The surface that this binder covered was made largely of loops, bordered by parts of helices and a short stretch of strand. It offered a proline with leucines nearby, a histidine in another loop, and a scattering of charged side chains. It belonged to a putative transaldolase from Desulfovibrionaceae.

Here is the target sequence: MKIYLRTCSLYEVRKAGEYGLIDGIKLLPENGEDKCVATDNDTKSIICCTNGPIFVSAAGNNSEDILQQALQLLRLSPNIVISIKATHEGFKACKILADKEVSVMITDLDSTTKAIMAAKSGAAFVCFNMKKVKQKSVANFKVLAQTVKLIRYHELHASVLANISGESIDLDSVTATGVDGLEITFTGLMKFLENDS

And here is the starting design, an 83-residue minibinder: NKQIEINRQQIKEAKQLIKQFDRKIARLEREIAAAENSPDGQSERTQYRISRLQKELNRAKAHREYQKDFLQETQEAQAAAES

Two binder helices met this surface. On the first, L17, Q20, F21 and K24 gathered around target P78. On the second, Y48, S51 and R52 faced target H157, R59 and A62 lay against target E101, and H63 and F70 reached target L74 and R75, respectively.

No binding was measured here; every structure and every effect was predicted. Each variant carried substitutions in the binder and was compared with the reference, the best design up to that point.

## Variant 1: R59->E

We begin on the second helix with R59->E, for which predicted affinity fell. The arginine had rested against target E101 and S103, whereas the glutamate variant could not be placed reliably on the target. An acid beside E101 would plausibly be repelled, although that remained an inference. The starting design stayed the reference.

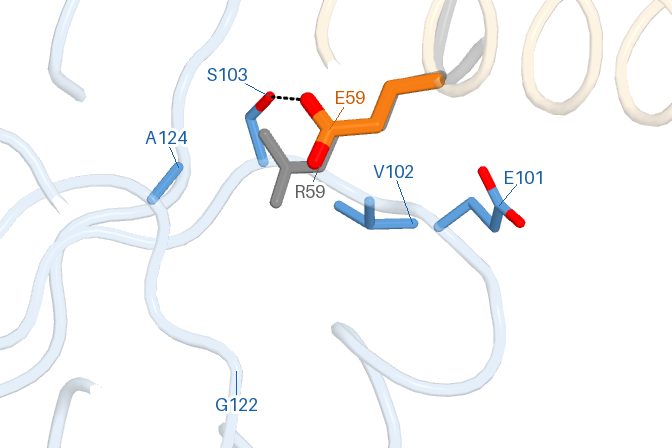
R59->E is shown with the old side chain in gray, the new one in orange, and target residues including E101 and S103 in blue. These views use one predicted model apiece and draw its polar contacts as dashes; the text counts only contacts that most of the models share.

## Variant 2: F21->R and R52->H

Together, F21->R and R52->H were predicted to be severely damaging, and neither was kept. Binder F21 had covered target P78, while binder R52 had lain along target H157, hydrogen-bonded to S159 and formed a salt bridge with D180. No dependable model of the new complex emerged. Putting a charge against the proline could have hurt, as could shortening the arginine, and the two effects could not be separated.

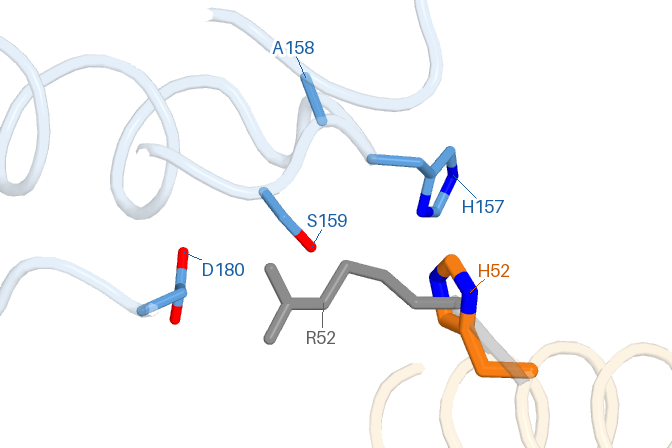
R52->H is shown beside target H157, A158, S159 and D180.

## Variant 3: Y48->F and R59->Y

The variant combining Y48->F with R59->Y ranked far worse and was dropped. Binder Y48 had leaned on target R152 and H157 and hydrogen-bonded to the H157 backbone. Phenylalanine kept the ring without its hydroxyl, while tyrosine at binder position 59 removed the positive charge near target E101. Either change might have mattered, but the variant's placement was too uncertain to tell.

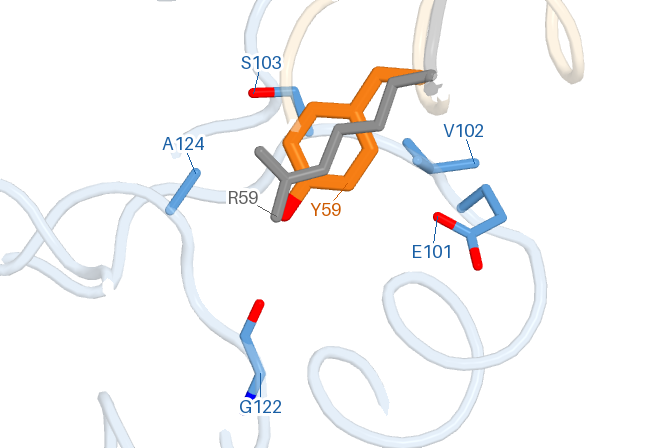
R59->Y appears with target E101, S103 and A124.

## Variant 4: Q20->Y and R59->E

Pairing Q20->Y with R59->E brought a large predicted loss, leaving the reference unchanged. Binder Q20 had touched target P78, and again the new complex could not be modelled with confidence. Because R59->E alone had cost less against the same reference, the bulky tyrosine probably added to the damage, at least in this combination.

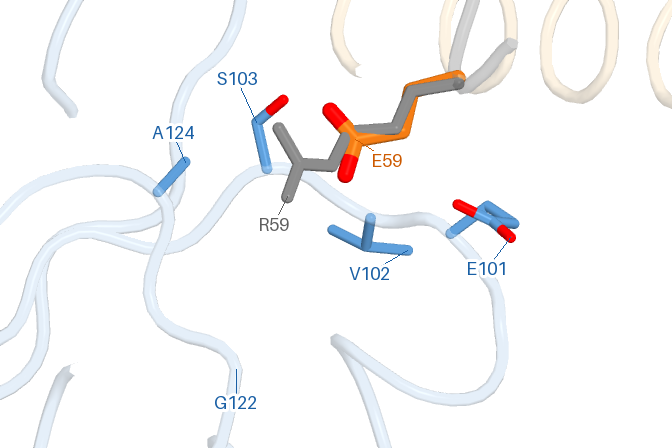
R59->E is seen near target E101 and S103, with the variant laid onto the earlier design's pose.

## Variant 5: F21->L

With F21->L, on the first helix, predicted affinity rose sharply. Leucine sat against target P78 as phenylalanine had, and the differences appeared elsewhere. Binder H63 gained a hydrogen bond to the backbone of target L74 and a contact with P78, and binder Y66 reached target L71. Meanwhile, binder K24 stopped resting against target P78, and binder R52 lost its salt bridge to target D180.

One reading is that a smaller, still nonpolar side chain let the helices settle more favorably around the proline. This variant became the reference.

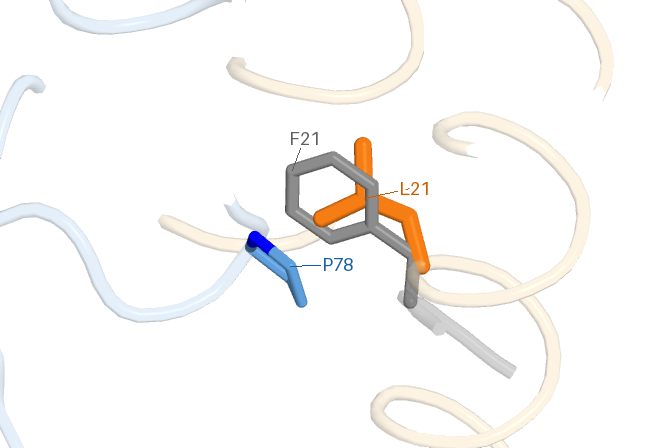
F21->L is shown against target P78.

## Variant 6: H63->F

H63->F was predicted to diminish binding greatly and was not retained. The histidine had fitted against target L74 and P78 while hydrogen-bonding to the L74 backbone. Phenylalanine offered a larger ring with no nitrogen to make that bond. Both size and polarity may have counted, though no trustworthy bound arrangement was available to show it.

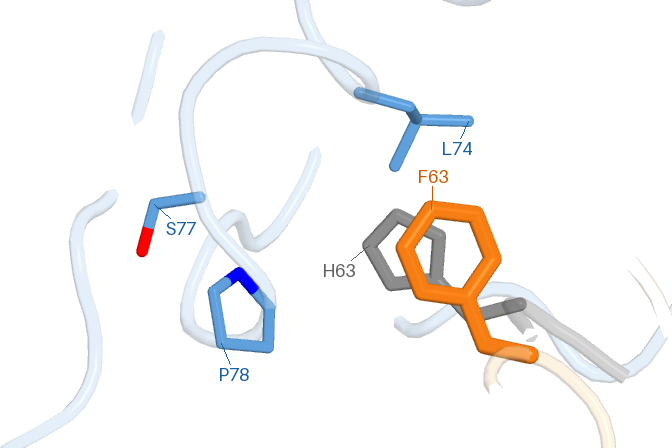
H63->F is drawn among target L74, S77 and P78.

## Variant 7: R59->M

R59->M ranked worse, so the arginine stayed. In the reference it contacted target E101, S103 and A124; methionine held on to E101 and S103 but no longer reached A124. A long, flexible chain thus reproduced only part of the fit, suggesting that arginine's reach, its charge near E101, or both were useful.

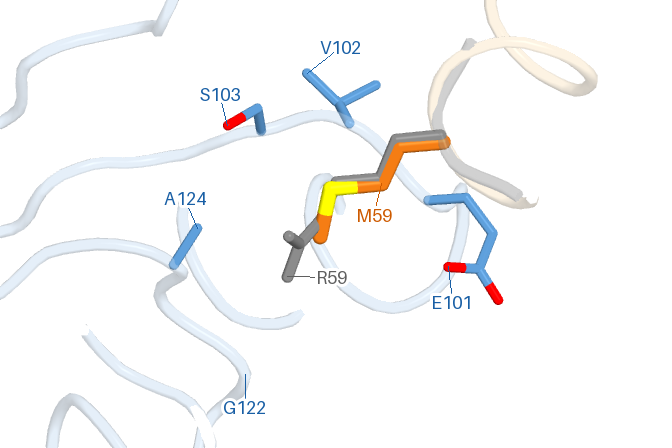
R59->M is shown with target E101, S103 and A124.

## Variant 8: K24->R

For K24->R, the result was a predicted loss. Lysine had hydrogen-bonded to target N79 and the backbone of P78, whereas arginine only grazed those residues. A new hydrogen bond from binder Q67 to the backbone of target L74 apparently did not compensate. Since the charge was unchanged, the length and shape of the side chain seemed to matter here, and lysine was kept.

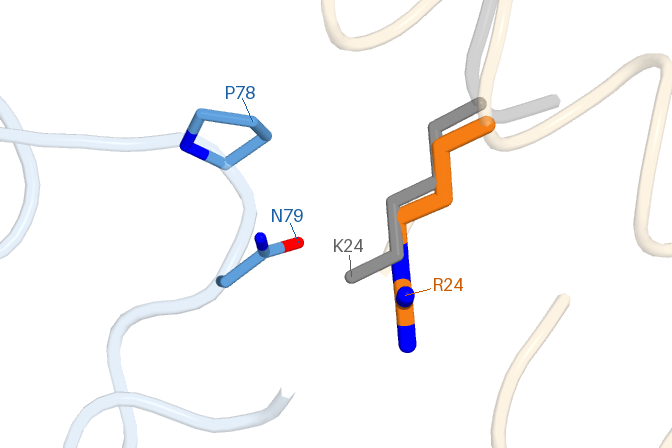
K24->R appears next to target P78 and N79.

## Variant 9: L17->P

L17->P was predicted to be damaging and was set aside. Leucine had spanned target R75, S77 and P78, but proline made only glancing contact with P78. Binder K24 also lost its hydrogen bonds to target P78 and N79, although binder Y66 gained contacts with target L74 and R75, including a hydrogen bond to R75. Proline lacks the backbone hydrogen that a helix normally uses, so it may have disturbed the first helix as well as removing nonpolar surface.

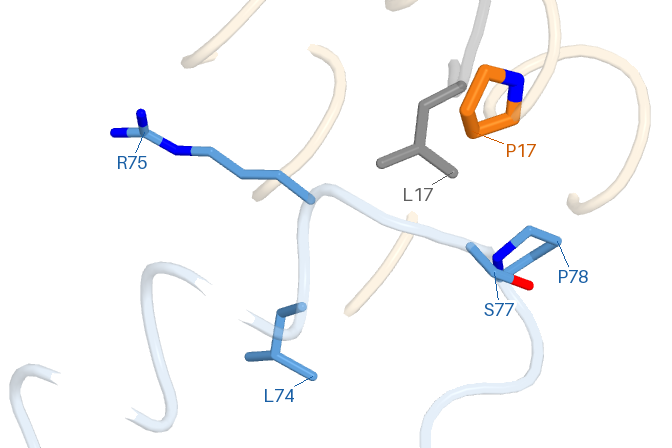
L17->P is shown facing target L74, R75, S77 and P78.

## Variant 10: E31->L and H63->Q

When E31->L came with H63->Q, predicted affinity fell steeply, and the reference stood. Binder position 31 had no lasting contact with the target before or after. Glutamine at binder position 63 hydrogen-bonded to the backbones of target L74 and S77, but lacked histidine's close fit against L74 and P78. This suggested that hydrogen bonds could not replace the ring, although an indirect cost from E31->L could not be excluded.

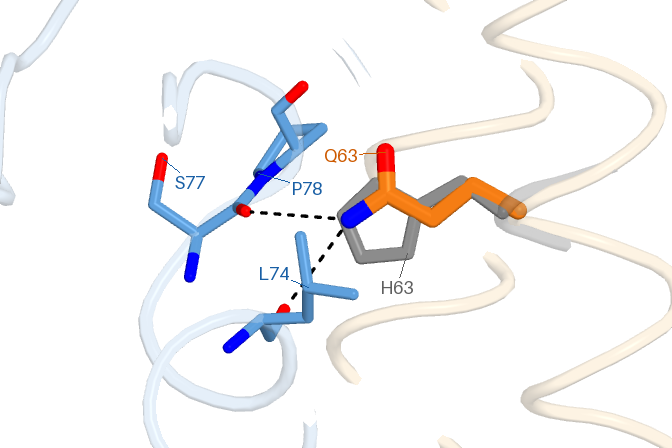
H63->Q is seen with target L74, S77 and P78.

## Variant 11: S51->V and R59->K

S51->V with R59->K ranked far worse and went no further. The binder adopted a different position on the target. Its serine had hydrogen-bonded to target H157, while the valine found no consistent partner. The lysine left arginine's site at target E101, S103 and A124, instead touching target N51 and hydrogen-bonding to its backbone. With the whole arrangement altered, neither substitution could be singled out.

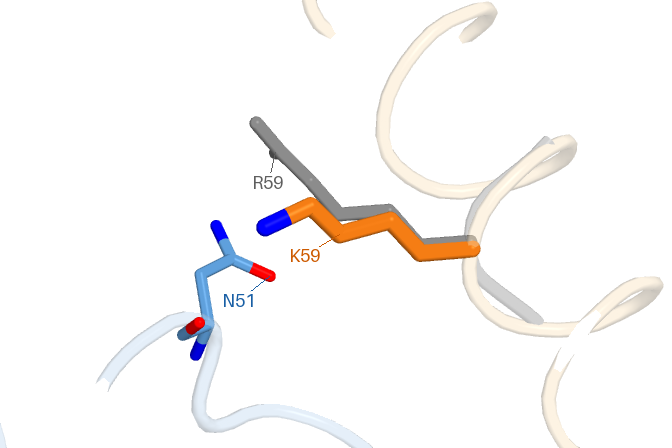
R59->K is shown near target N51, with the old binder laid onto the new pose.

## Variant 12: E13->D and S51->G

E13->D and S51->G were jointly predicted to be advantageous, and both entered the reference. Neither acid at binder position 13 engaged the target steadily. Glycine gave up serine's hydrogen bond to target H157 and merely brushed it, and binder R52 lost its bond to target S159. In exchange, the backbone of binder E44 hydrogen-bonded to target R152, and binder Y48 gained bonds to the backbones of target I151 and H157.

Removing the serine side chain may have let this part of the helix sit better, but neither substitution was tried alone.

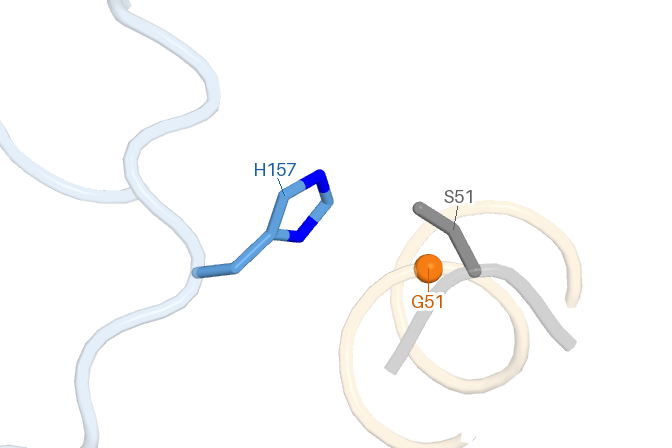
S51->G is drawn beside target H157.

## Variant 13: E44->D and F70->I

A large predicted loss followed E44->D and F70->I, so neither was carried forward. The binder lay differently on the target. Where binder E44 had bonded through its backbone to target R152, aspartate sat close to the like charge of target E155. Isoleucine also failed to maintain the contact of binder F70 with target R75. Repulsion and the loss of a flat ring against arginine were both plausible contributors.

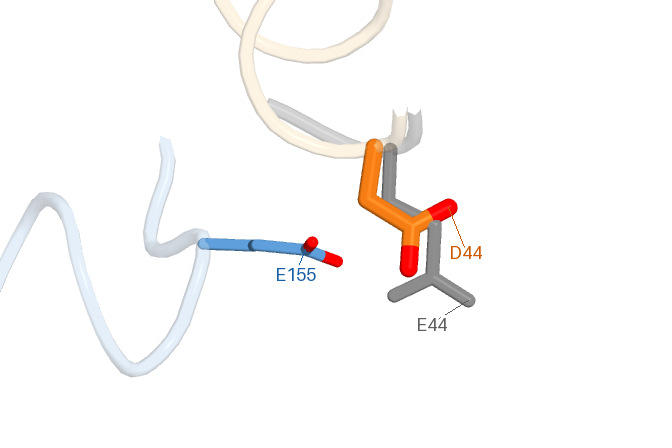
E44->D appears near target E155, with the old binder laid onto the new pose.

## Variant 14: Y48->L and H63->Q

Y48->L and H63->Q were predicted to diminish binding severely, and the reference held. Leucine still touched target R152, but lost tyrosine's contacts with target E155 and H157 and its hydrogen bonds to the I151 and H157 backbones. This time the glutamine scarcely reached target L74. Binder E44, Y66 and Q67 also lost their respective contacts with target R152, L71 and R75. The pair seemed to loosen both ends of the interface.

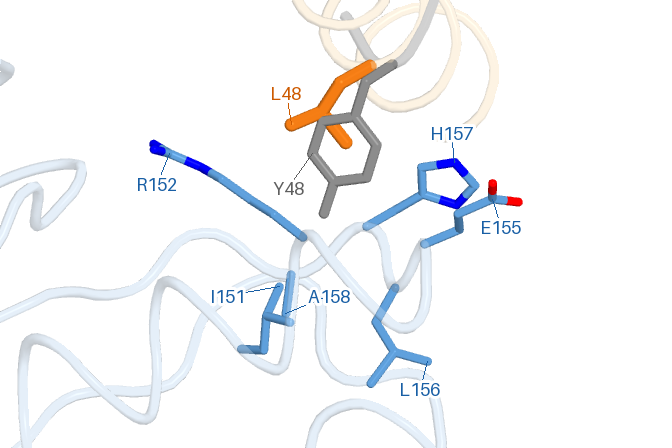
Y48->L is shown among target I151, R152, E155 and H157.

## Variant 15: L21->Y and A62->H

With L21->Y and A62->H, the design ranked far worse and was discarded. Both larger side chains kept the old partners, target P78 and E101 respectively. Binder L17 lost contact with target R75 and P78, and binder E44 lost its bond to target R152. However, binder K24 gained contact with target P78, and binder Y48 and R52 gained hydrogen bonds to the target's A158 backbone and S159, respectively.

This mixed exchange did not readily explain so large a loss. Crowding was possible, and would agree with leucine having outranked phenylalanine at binder position 21.

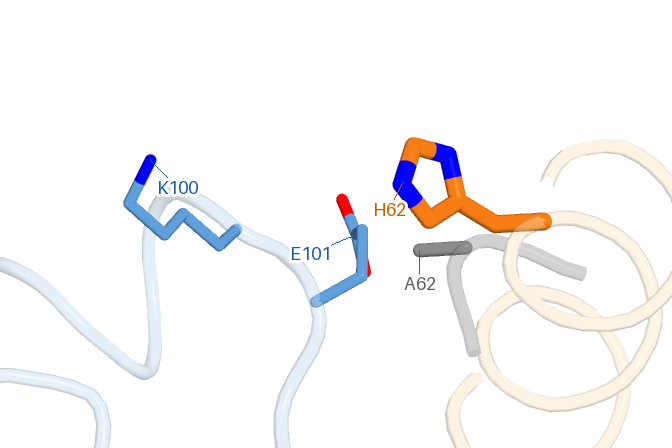
A62->H is seen beside target K100 and E101.

## Variant 16: Y48->A

Y48->A made predicted affinity fall sharply and was not adopted. Alanine kept no stable hold on the target, giving up the hydrogen bonds to the target's I151 and H157 backbones and the contacts with R152, E155 and H157. Binder E44 also let go of target R152, and binder R52 of target H157. As a lone substitution, it implied that the tyrosine both anchored this region and helped position its neighbors.

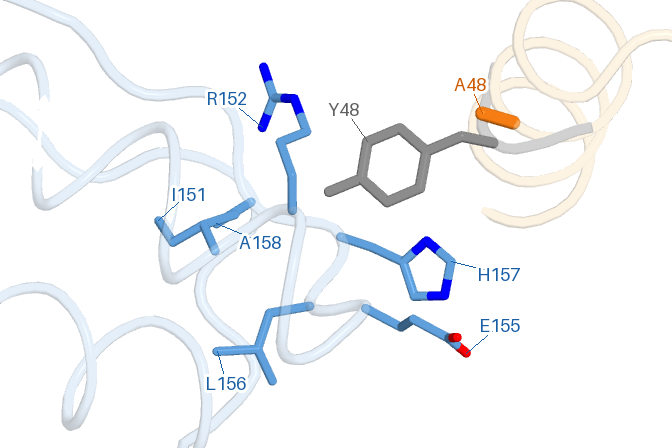
Y48->A is drawn with target I151, R152, E155 and H157.

## The resulting design

The best design overall was variant 12, which carried E13->D, F21->L and S51->G. It ranked far better than the start, and its interface was predicted with confidence.

Here is its sequence: NKQIEINRQQIKDAKQLIKQLDRKIARLEREIAAAENSPDGQSERTQYRIGRLQKELNRAKAHREYQKDFLQETQEAQAAAES

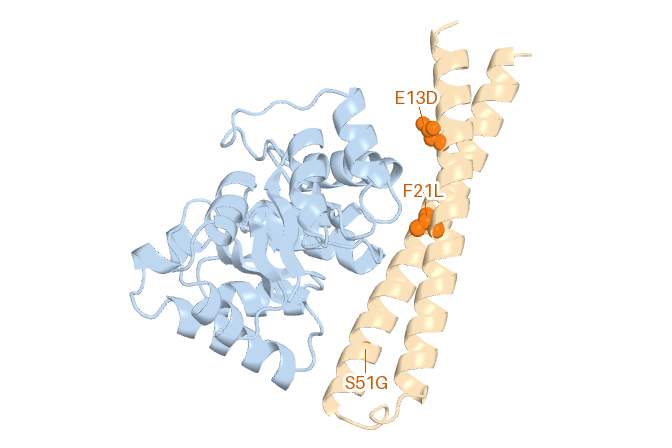
The whole final complex is shown with the target in pale blue, the binder in pale orange, and side chains that differ from the start as orange spheres.

So what did this target want from a binder? Around target P78, the predictions favored moderately sized nonpolar side chains, with leucine at binder positions 17 and 21. They favored lysine at binder position 24 to bond with that loop, and histidine at 63 to combine a snug ring with a hydrogen bond to the target backbone. Binder Y66 and F70 extended the modelled interface over target L71 and R75, though neither was tested alone.

Near target E101, the predictions preferred arginine at binder position 59. At the target's H157 loop, they favored tyrosine at binder position 48, offering both a ring and a hydroxyl, with binder R52 alongside reaching target D180. Glycine at binder position 51 was favored too, on evidence shared with E13->D.

The predictions argued against proline at binder position 17, arginine at 24, alanine at 48, glutamate or methionine at 59, and phenylalanine at 21 or 63. Paired substitutions added more tentative warnings against extra bulk at binder positions 20 and 62, glutamine at 63, and an acid brought close to target E155.